Scientist: The target is an ArnR1-like winged helix-turn-helix domain-containing protein from Metallosphaera: MTTKRRGKLEIYLDILSICAMGGKKTEIMYRANLSYDLLNKYLNDLEQNGFIVTTGNLRCLTDKGQRLLDLLVKRENVRKEVEDLEFRISMMTSRAGSLKEIEISKIN

The starting binder is a nanobody, numbered sequentially rather than by an antibody scheme: QLQLVESGGGLVQAGGSMRLSCAASRNIRDQIMGWHRQAPGKQRELVAKIEDGDAWYADSVKGRFTISRDNTKNTVYLQMNSLKVEDTAVYYCPALNLLGIWLYWGQGTQVTVSS

The predicted pose of the binder on its target:
């Protein structure tokens, strides 16, 4: 299975992003890489809390769902920026970073 | 970063036609492209989407609206025929990137259908 365990908010982000374009249950399961049981759990949670609605065979965003999606996108962008900065700081402050700079210099 | 710019909106009389355009800043081949609309005081709703050559339409617009895509121009179109006052809304052209499940939005274009 996927080697990365996503938290609840990351799964919400994936599901809500698909639902913005209208998602059949099977499409959400496949694209968000969810088991049947886990998919049902999340879809029930999202619908009961008013973030999605079923229109025909598609799950679509409500206004509340769109607002949540916007926040989750912002959160993910900030998280990625923090991770990038932490990596770059780590490279500047570690012995591994120092060794990598020395090896690059020797190649030139 | 994918940027989307909707255009082509304006004022049109009921029964008339209008074509909306959505220009993307780069290749849209791996995207689900769509059109949403939001009427005053109502929730945003998906009206059409296209993935590859497969189009889907909401029941309220079936037979009247046609979505199409020109990958060489990185542009998506919405042809709207037999327009009704109920079609009055701001129309948005979202794109869903399937490789990383990222959703992009434009700023929208206003369509006003007068009786």
């Amino acid at each position: 299975m996927t080697t990365k365990r996503r938290g609840k908010l990351e799964i919400y982000l994936d599901i809500l992003s698909i639902c913005a374009m209208g998602g059949k249950k099977t499409e959400i399961m496949y694209r968000a890489n969810l088991s049947y049981d886990l998919l049902n759990k999340y879809l029930n949670d999202l619908e009961q809390n008013g973030f999605i609605v079923t229109t025909g065979n598609l799950r679509c965003l409500t206004d509340k769902g769109q607002r949540l999606l916007d926040l989750l996108v912002k959160r993910e962008n900030v998280r990625k920026e923090v991770e990038d900065l932490e990596f770059r700081i780590s490279m500047m402050t570690s012995r591994a970073g120092s060794l990598k700079e020395i090896e690059i210099s020797k190649i030139n | 970063q994918l940027q989307l710019v909707e255009s082509g909106g304006g004022l049109v009389q009921a029964g008339g036609s209008m074509r909306l355009s959505c220009a993307a800043s780069r290749n849209i081949r791996d995207q689900i492209m769509g059109w949403h609309r939001q009427a005053p005081g109502k929730q945003r709703e998906l009206v059409a989407k296209i993935e590859d050559g497969d189009a889907w339409y909401a029941d309220s617009v079936k037979g009247r609206f046609t979505i199409s895509r020109d990958n060489t121009k990185n542009t998506v179109y919405l042809q709207m025929n037999s327009l009704k006052v109920e079609d009055t809304a701001v129309y948005y052209c979202p794109a869903l990137n399937l490789l990383g499940i990222w959703l992009y939005w434009g700023q929208g274009t206003q369509v006003t259908v007068s009786s």

Colleague: All the structures and binding effects we discuss are computed predictions, not laboratory measurements.

Scientist: Is this binder improved by L to I at position 103, in CDR3?

Colleague: It appears not; predicted binding worsens sharply. The binder's L103 rests against the target's A20 and M21, while the isoleucine variant cannot be placed on the target with confidence. Isoleucine branches closer to the backbone and may fit differently, but there are no reliable new contacts to confirm that.

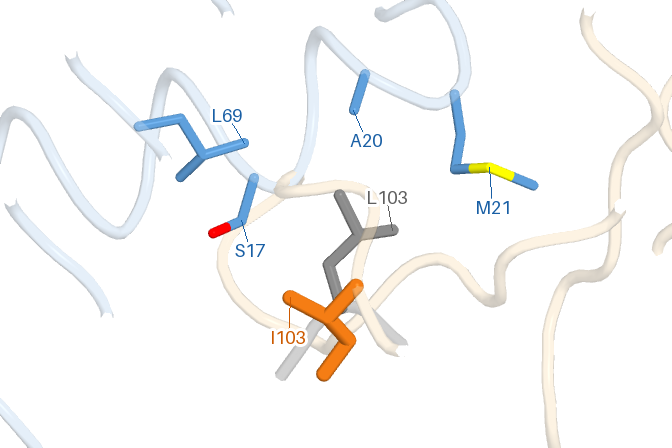
L to I at position 103, overlaid on the earlier pose near target S17, A20, M21 and L69, with the old side chain gray, the new one orange and target residues blue. Throughout, dashed lines are the polar contacts of just the one model drawn; only those that persist from model to model count as bonds in the text.

Scientist: True or false: I to A at position 32, in CDR1, would boost affinity.

Colleague: False; predicted affinity goes far down. The binder's I32 lies against the target's M21, and with alanine no dependable bound arrangement emerges. A lone methyl group probably covers too little of that hydrophobic methionine.

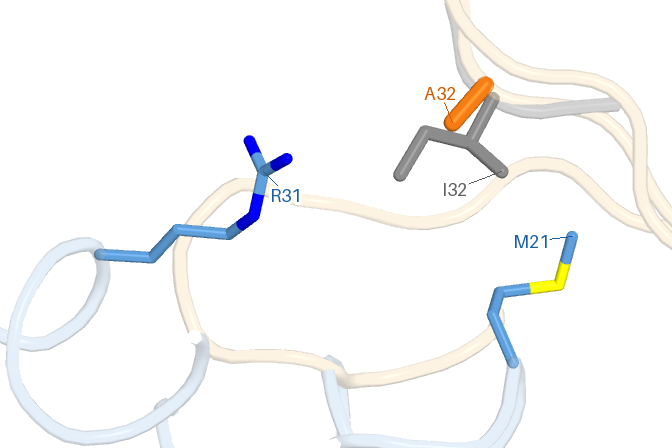
I to A at position 32, overlaid on the earlier pose near target M21 and R31.

Scientist: Does I to L at position 32 do anything to binding at all?

Colleague: Yes, it is predicted to weaken it greatly, and the binder's placement again becomes uncertain. Leucine matches isoleucine in size and is similarly hydrophobic, so the contact with the target's M21, or the local backbone, may depend on isoleucine's shape.

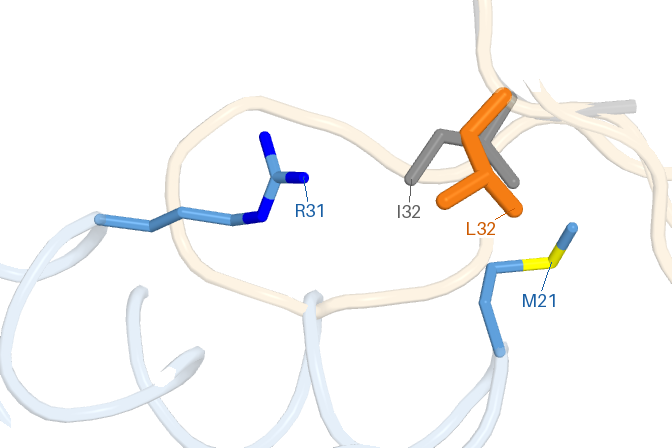
I to L at position 32, overlaid on the earlier pose near target M21 and R31.

Scientist: Is the binder improved by E to D at position 51, in CDR2?

Colleague: It appears not; modelled binding worsens. The binder's E51 forms a salt bridge with the target's R31, whereas D51 keeps no consistent contact. Aspartate has the same charge but is one carbon shorter, and presumably cannot reach.

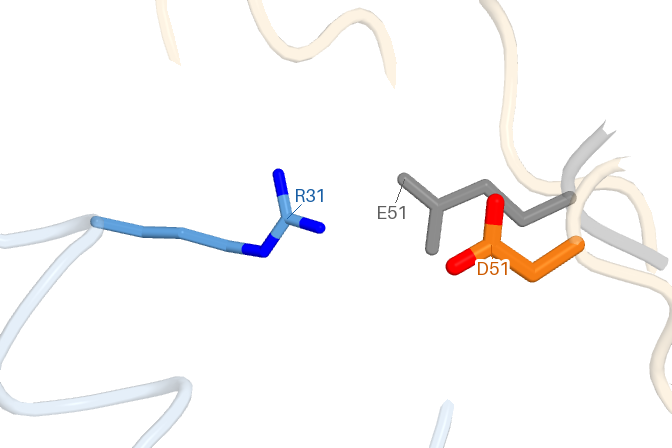
E to D at position 51, with target R31.

Scientist: True or false: R to N at position 29, in CDR1, would raise affinity.

Colleague: True, predicted affinity goes up, and this variant becomes the baseline, the design that further substitutions build on. Neither residue has a lasting contact with the target, so contacts don't explain the gain. Removing a positive charge or changing the loop's preferred shape might help indirectly.

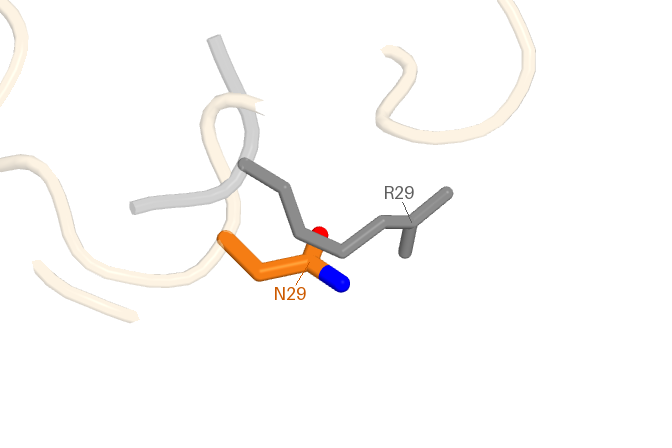
R to N at position 29, with no target residue close enough to draw.

Scientist: Does G to P at position 100, in CDR3, affect binding at all?

Colleague: Yes, it strengthens predicted binding, and P100 joins N29 in the baseline. This position also stays out of steady contact, before and after. Glycine is flexible and proline restricts the backbone, so the substitution may steady the loop carrying the binder's I101 and W102, which do touch the target.

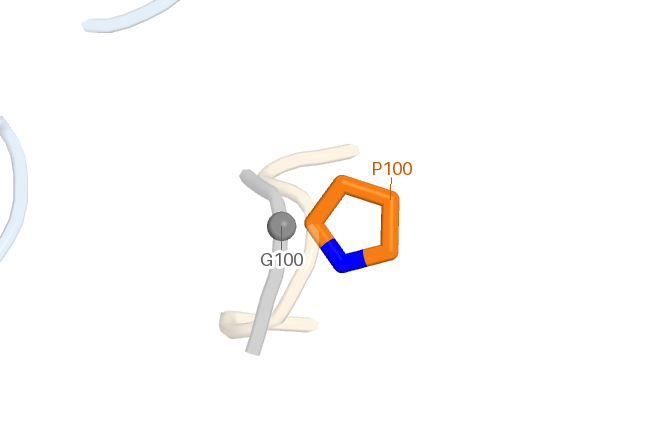
G to P at position 100, with no target residue close enough to draw.

Scientist: Is the baseline improved by K to Q at position 49, in CDR2?

Colleague: It appears not; computed binding is much worse. The binder's K49 hydrogen bonds to the backbone of the target's M21 and G22 and also leans on M21. The glutamine variant has no reliable placement. Being shorter and uncharged, glutamine may be a poor partner for those backbone carbonyls.

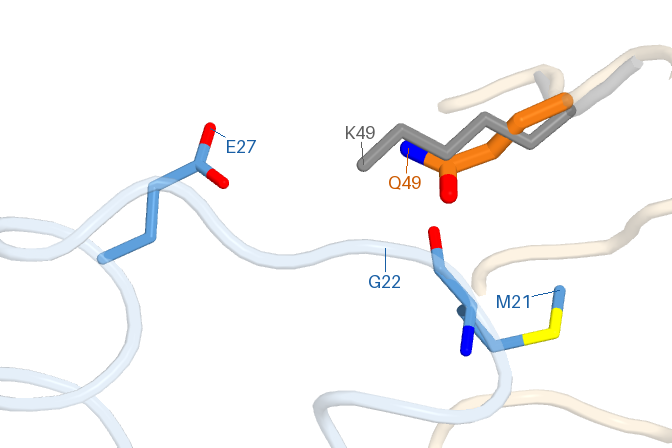
K to Q at position 49, overlaid on the earlier pose near target M21, G22 and E27.

Scientist: True or false: L to I at position 103 would boost affinity on the present baseline.

Colleague: True, predicted affinity rises, and I103 is carried forward. In this background L103 touches the target's M21, while I103 meets its S17, A20 and L69. The binder's framework gains contacts too: R44 with the target's Q66, and W105 with its A20 and Q66.

The same substitution fared very badly before N29 and P100 were present. Perhaps a steadier CDR3 accommodates isoleucine's branching, though these trials don't separate the roles of those two substitutions in the reversal.

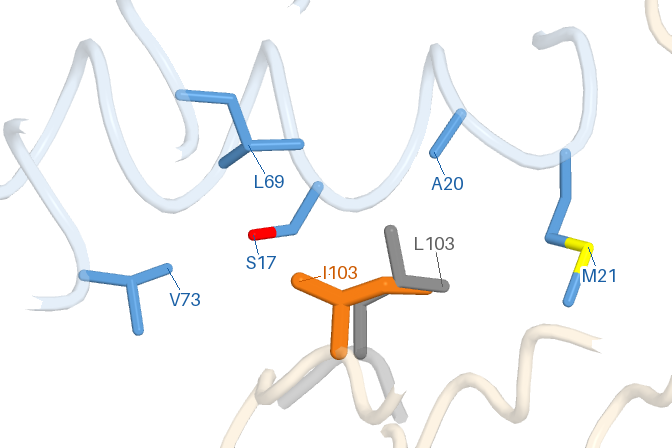
L to I at position 103, with target S17, A20, M21, L69 and V73.

Scientist: Does W to Y at position 56, in CDR2, do anything to binding?

Colleague: Not really, it's about neutral in the prediction, so the baseline keeps W56. Either ring sits against the target's L58, suggesting that the smaller aromatic is enough for this strand residue. Elsewhere, the binder's L96 loses touch with the target's I18, at no evident cost.

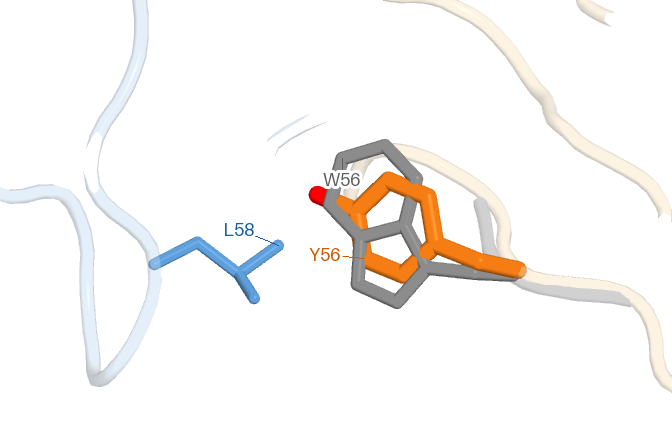
W to Y at position 56, with target L58.

Scientist: Is the binder improved by L to F at position 96, in CDR3?

Colleague: It appears not; predicted binding falls steeply. Both side chains meet S17, I18 and M21 on a target helix, so the contact partners alone don't explain it. A broad, rigid ring may fit poorly in a space that suits leucine.

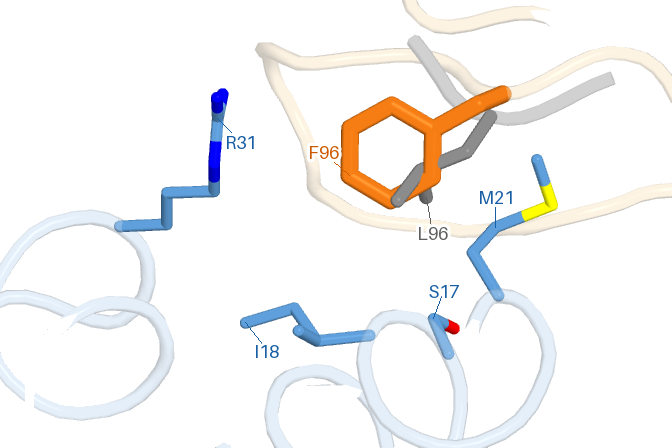
L to F at position 96, with target S17, I18, M21 and R31.

Scientist: True or false: K to I at position 49 would increase affinity.

Colleague: False; modelled affinity drops a long way. Isoleucine still touches the target's M21, but its side chain cannot make lysine's hydrogen bonds to the M21 and G22 backbone. Together with the glutamine trial, this suggests the position needs a long, positively charged hydrogen bond donor.

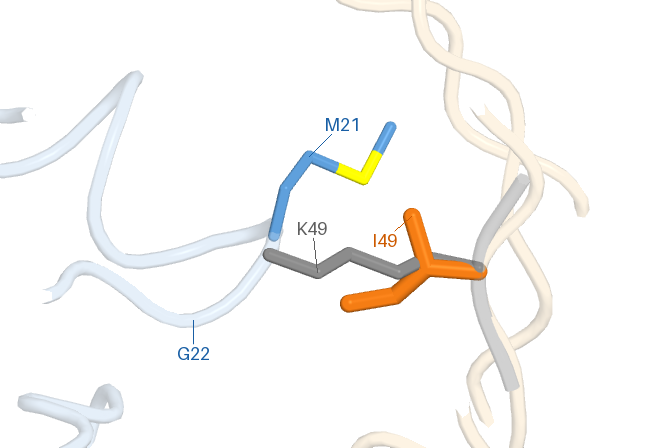
K to I at position 49, with target M21 and G22.

Scientist: Does G to M at position 34, in CDR1, change binding at all?

Colleague: Yes, it is expected to weaken it severely. The binder's G34 only grazes the target's M21. Methionine makes fuller contact there, and the binder's W102 picks up the target's L13. However, the binder's Q43 and K49 lose their hydrogen bonds to the target backbone at D63 and G22, respectively, and its W56 leaves the target's L58. The added bulk probably pushes the binder out of position.

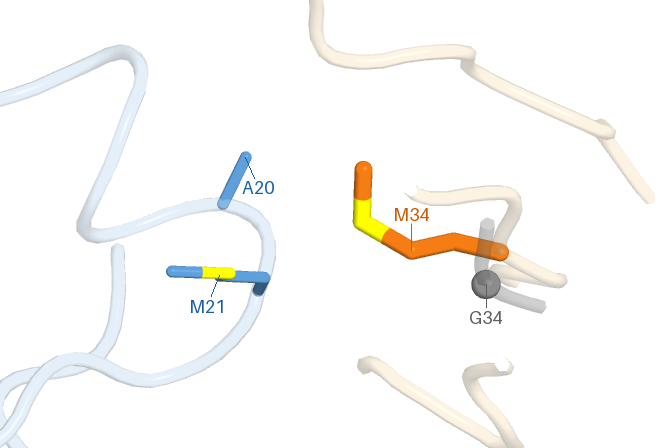
G to M at position 34, with target A20 and M21.

Scientist: Is the baseline improved by I to M at position 103?

Colleague: It appears not; predicted binding worsens. Methionine keeps contact with the target's S17 and A20 but trades L69 for M21. The binder's Q43 also loses its hydrogen bond to the target's D63 backbone, and its R44 comes away from the target's Q66. Isoleucine's compact shape may seat the neighbouring framework better.

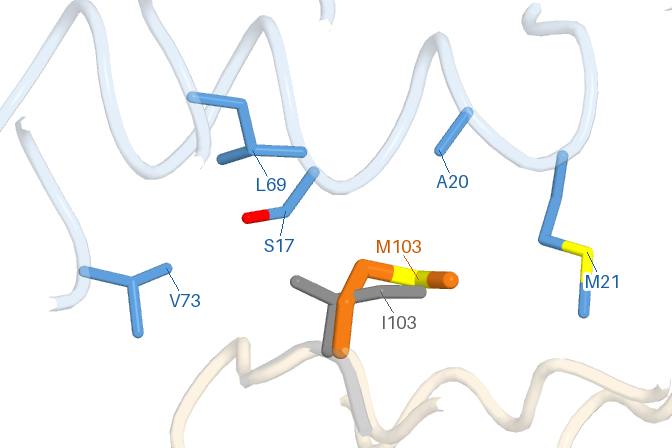
I to M at position 103, with target S17, A20, M21, L69 and V73.

Scientist: True or false: I to A at position 32 would boost affinity with N29, P100 and I103 in place.

Colleague: False; computed affinity goes down, though less drastically than in the starting design. This time the variant can be placed, and A32 only brushes the target's M21. That supports the idea that isoleucine supplies useful hydrophobic cover.

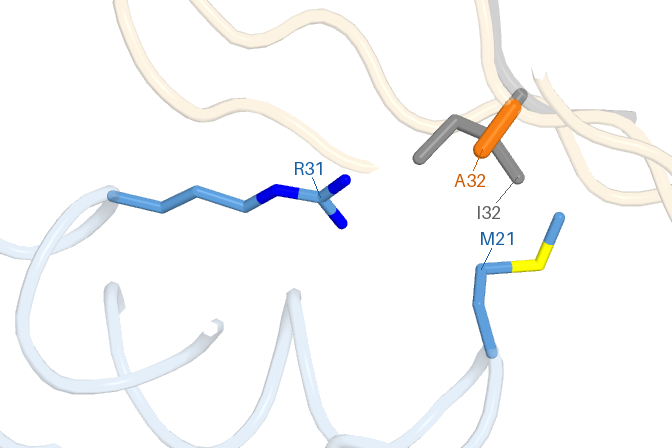
I to A at position 32, with target M21 and R31.

Scientist: Does I to F at position 101, in CDR3, do anything to binding?

Colleague: Yes, it greatly weakens predicted binding. The binder's I101 nestles against the target's D14, I18 and A32. Phenylalanine keeps D14 and I18 and reaches S17 and R31, but gives up A32, while the binder's I103 loses the target's A20. The ring may be too large to fit without shifting the loop.

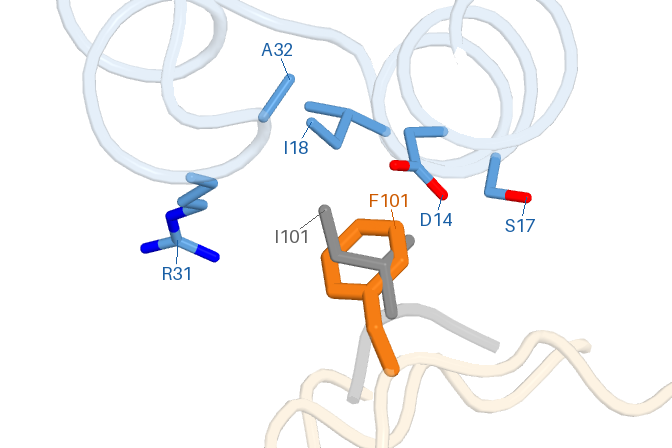
I to F at position 101, with target D14, S17, I18, R31 and A32.

Scientist: Is the binder improved by I to K at position 101?

Colleague: It appears not; modelled binding is far worse. Lysine lies along the target's D14, I18 and R31 and hydrogen bonds to the R31 backbone, but it loses A32 and shows no salt bridge with D14. That hydrogen bond probably cannot repay the cost of putting a charge in a partly hydrophobic site.

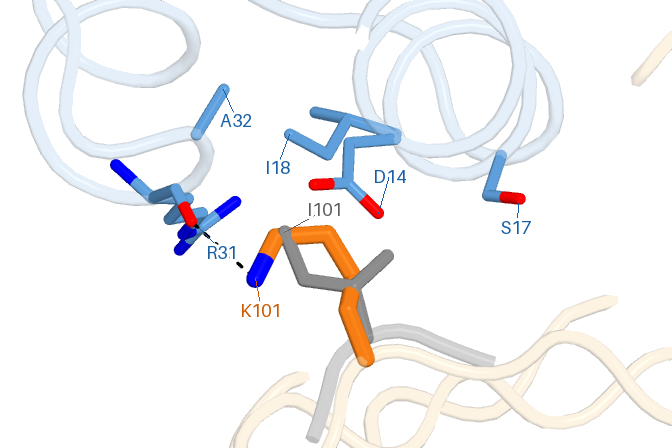
I to K at position 101, with target D14, S17, I18, R31 and A32.

Scientist: True or false: W to L at position 102, in CDR3, would raise affinity.

Colleague: False; predicted affinity goes down. The binder's W102 spreads over V73, E76 and N77 on a target helix, whereas leucine merely skims E76 and K80. The binder also loses Q43's hydrogen bond to the target's D63 backbone and I103's contact with the target's A20. Leucine seems too small to span this surface.

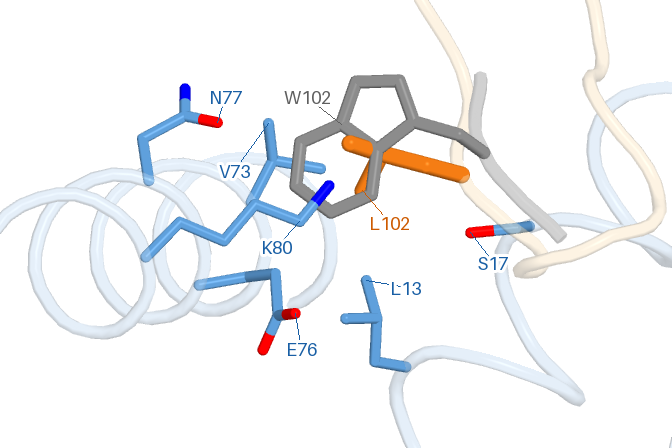
W to L at position 102, with target L13, S17, V73, E76, N77 and K80.

Scientist: Which design comes out best overall?

Colleague: The one combining R to N at position 29, G to P at position 100 and L to I at position 103. Its interface is confidently modelled, and it is predicted to bind far better than the start: QLQLVESGGGLVQAGGSMRLSCAASRNINDQIMGWHRQAPGKQRELVAKIEDGDAWYADSVKGRFTISRDNTKNTVYLQMNSLKVEDTAVYYCPALNLLPIWIYWGQGTQVTVSS

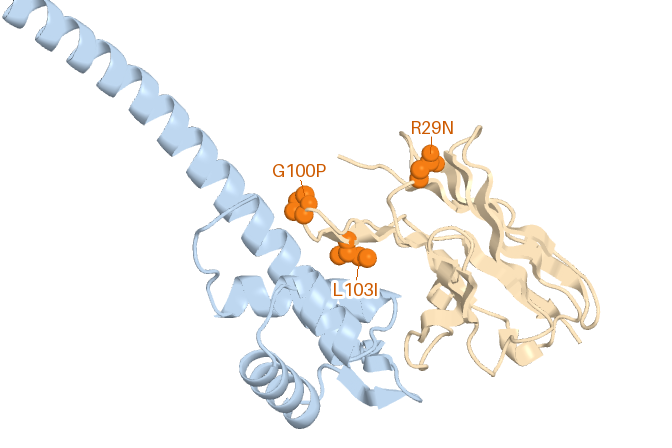
The final complex, with the target pale blue, the binder pale orange and the side chains that differ from the start as orange spheres.

Scientist: So what does this target want from a binder?

Colleague: The predictions favor closely fitted hydrophobic side chains around the target's S17, I18, A20 and M21. On the binder, that means isoleucine at 32 and 101, leucine at 96, and room left by glycine at 34. Isoleucine is preferred at 103 once N29 and P100 are present, and those two help without steady target contacts. The binder's H36, L46, P94 and W105 also meet this patch, and its Q43 and R44 reach the target's D63 and Q66, but none of these is varied.

Around that core, the predictions favor lysine at 49 for the target backbone at M21 and G22, glutamate at 51 for the target's R31, tryptophan at 102 for the helix bearing V73, and either tryptophan or tyrosine at 56 for the target's L58.

They argue against extra bulk at binder positions 34, 96 and 101, a positive charge at 101, methionine at 103, and smaller side chains at 32, 49, 51 and 102. Even leucine and isoleucine should not be treated as interchangeable here.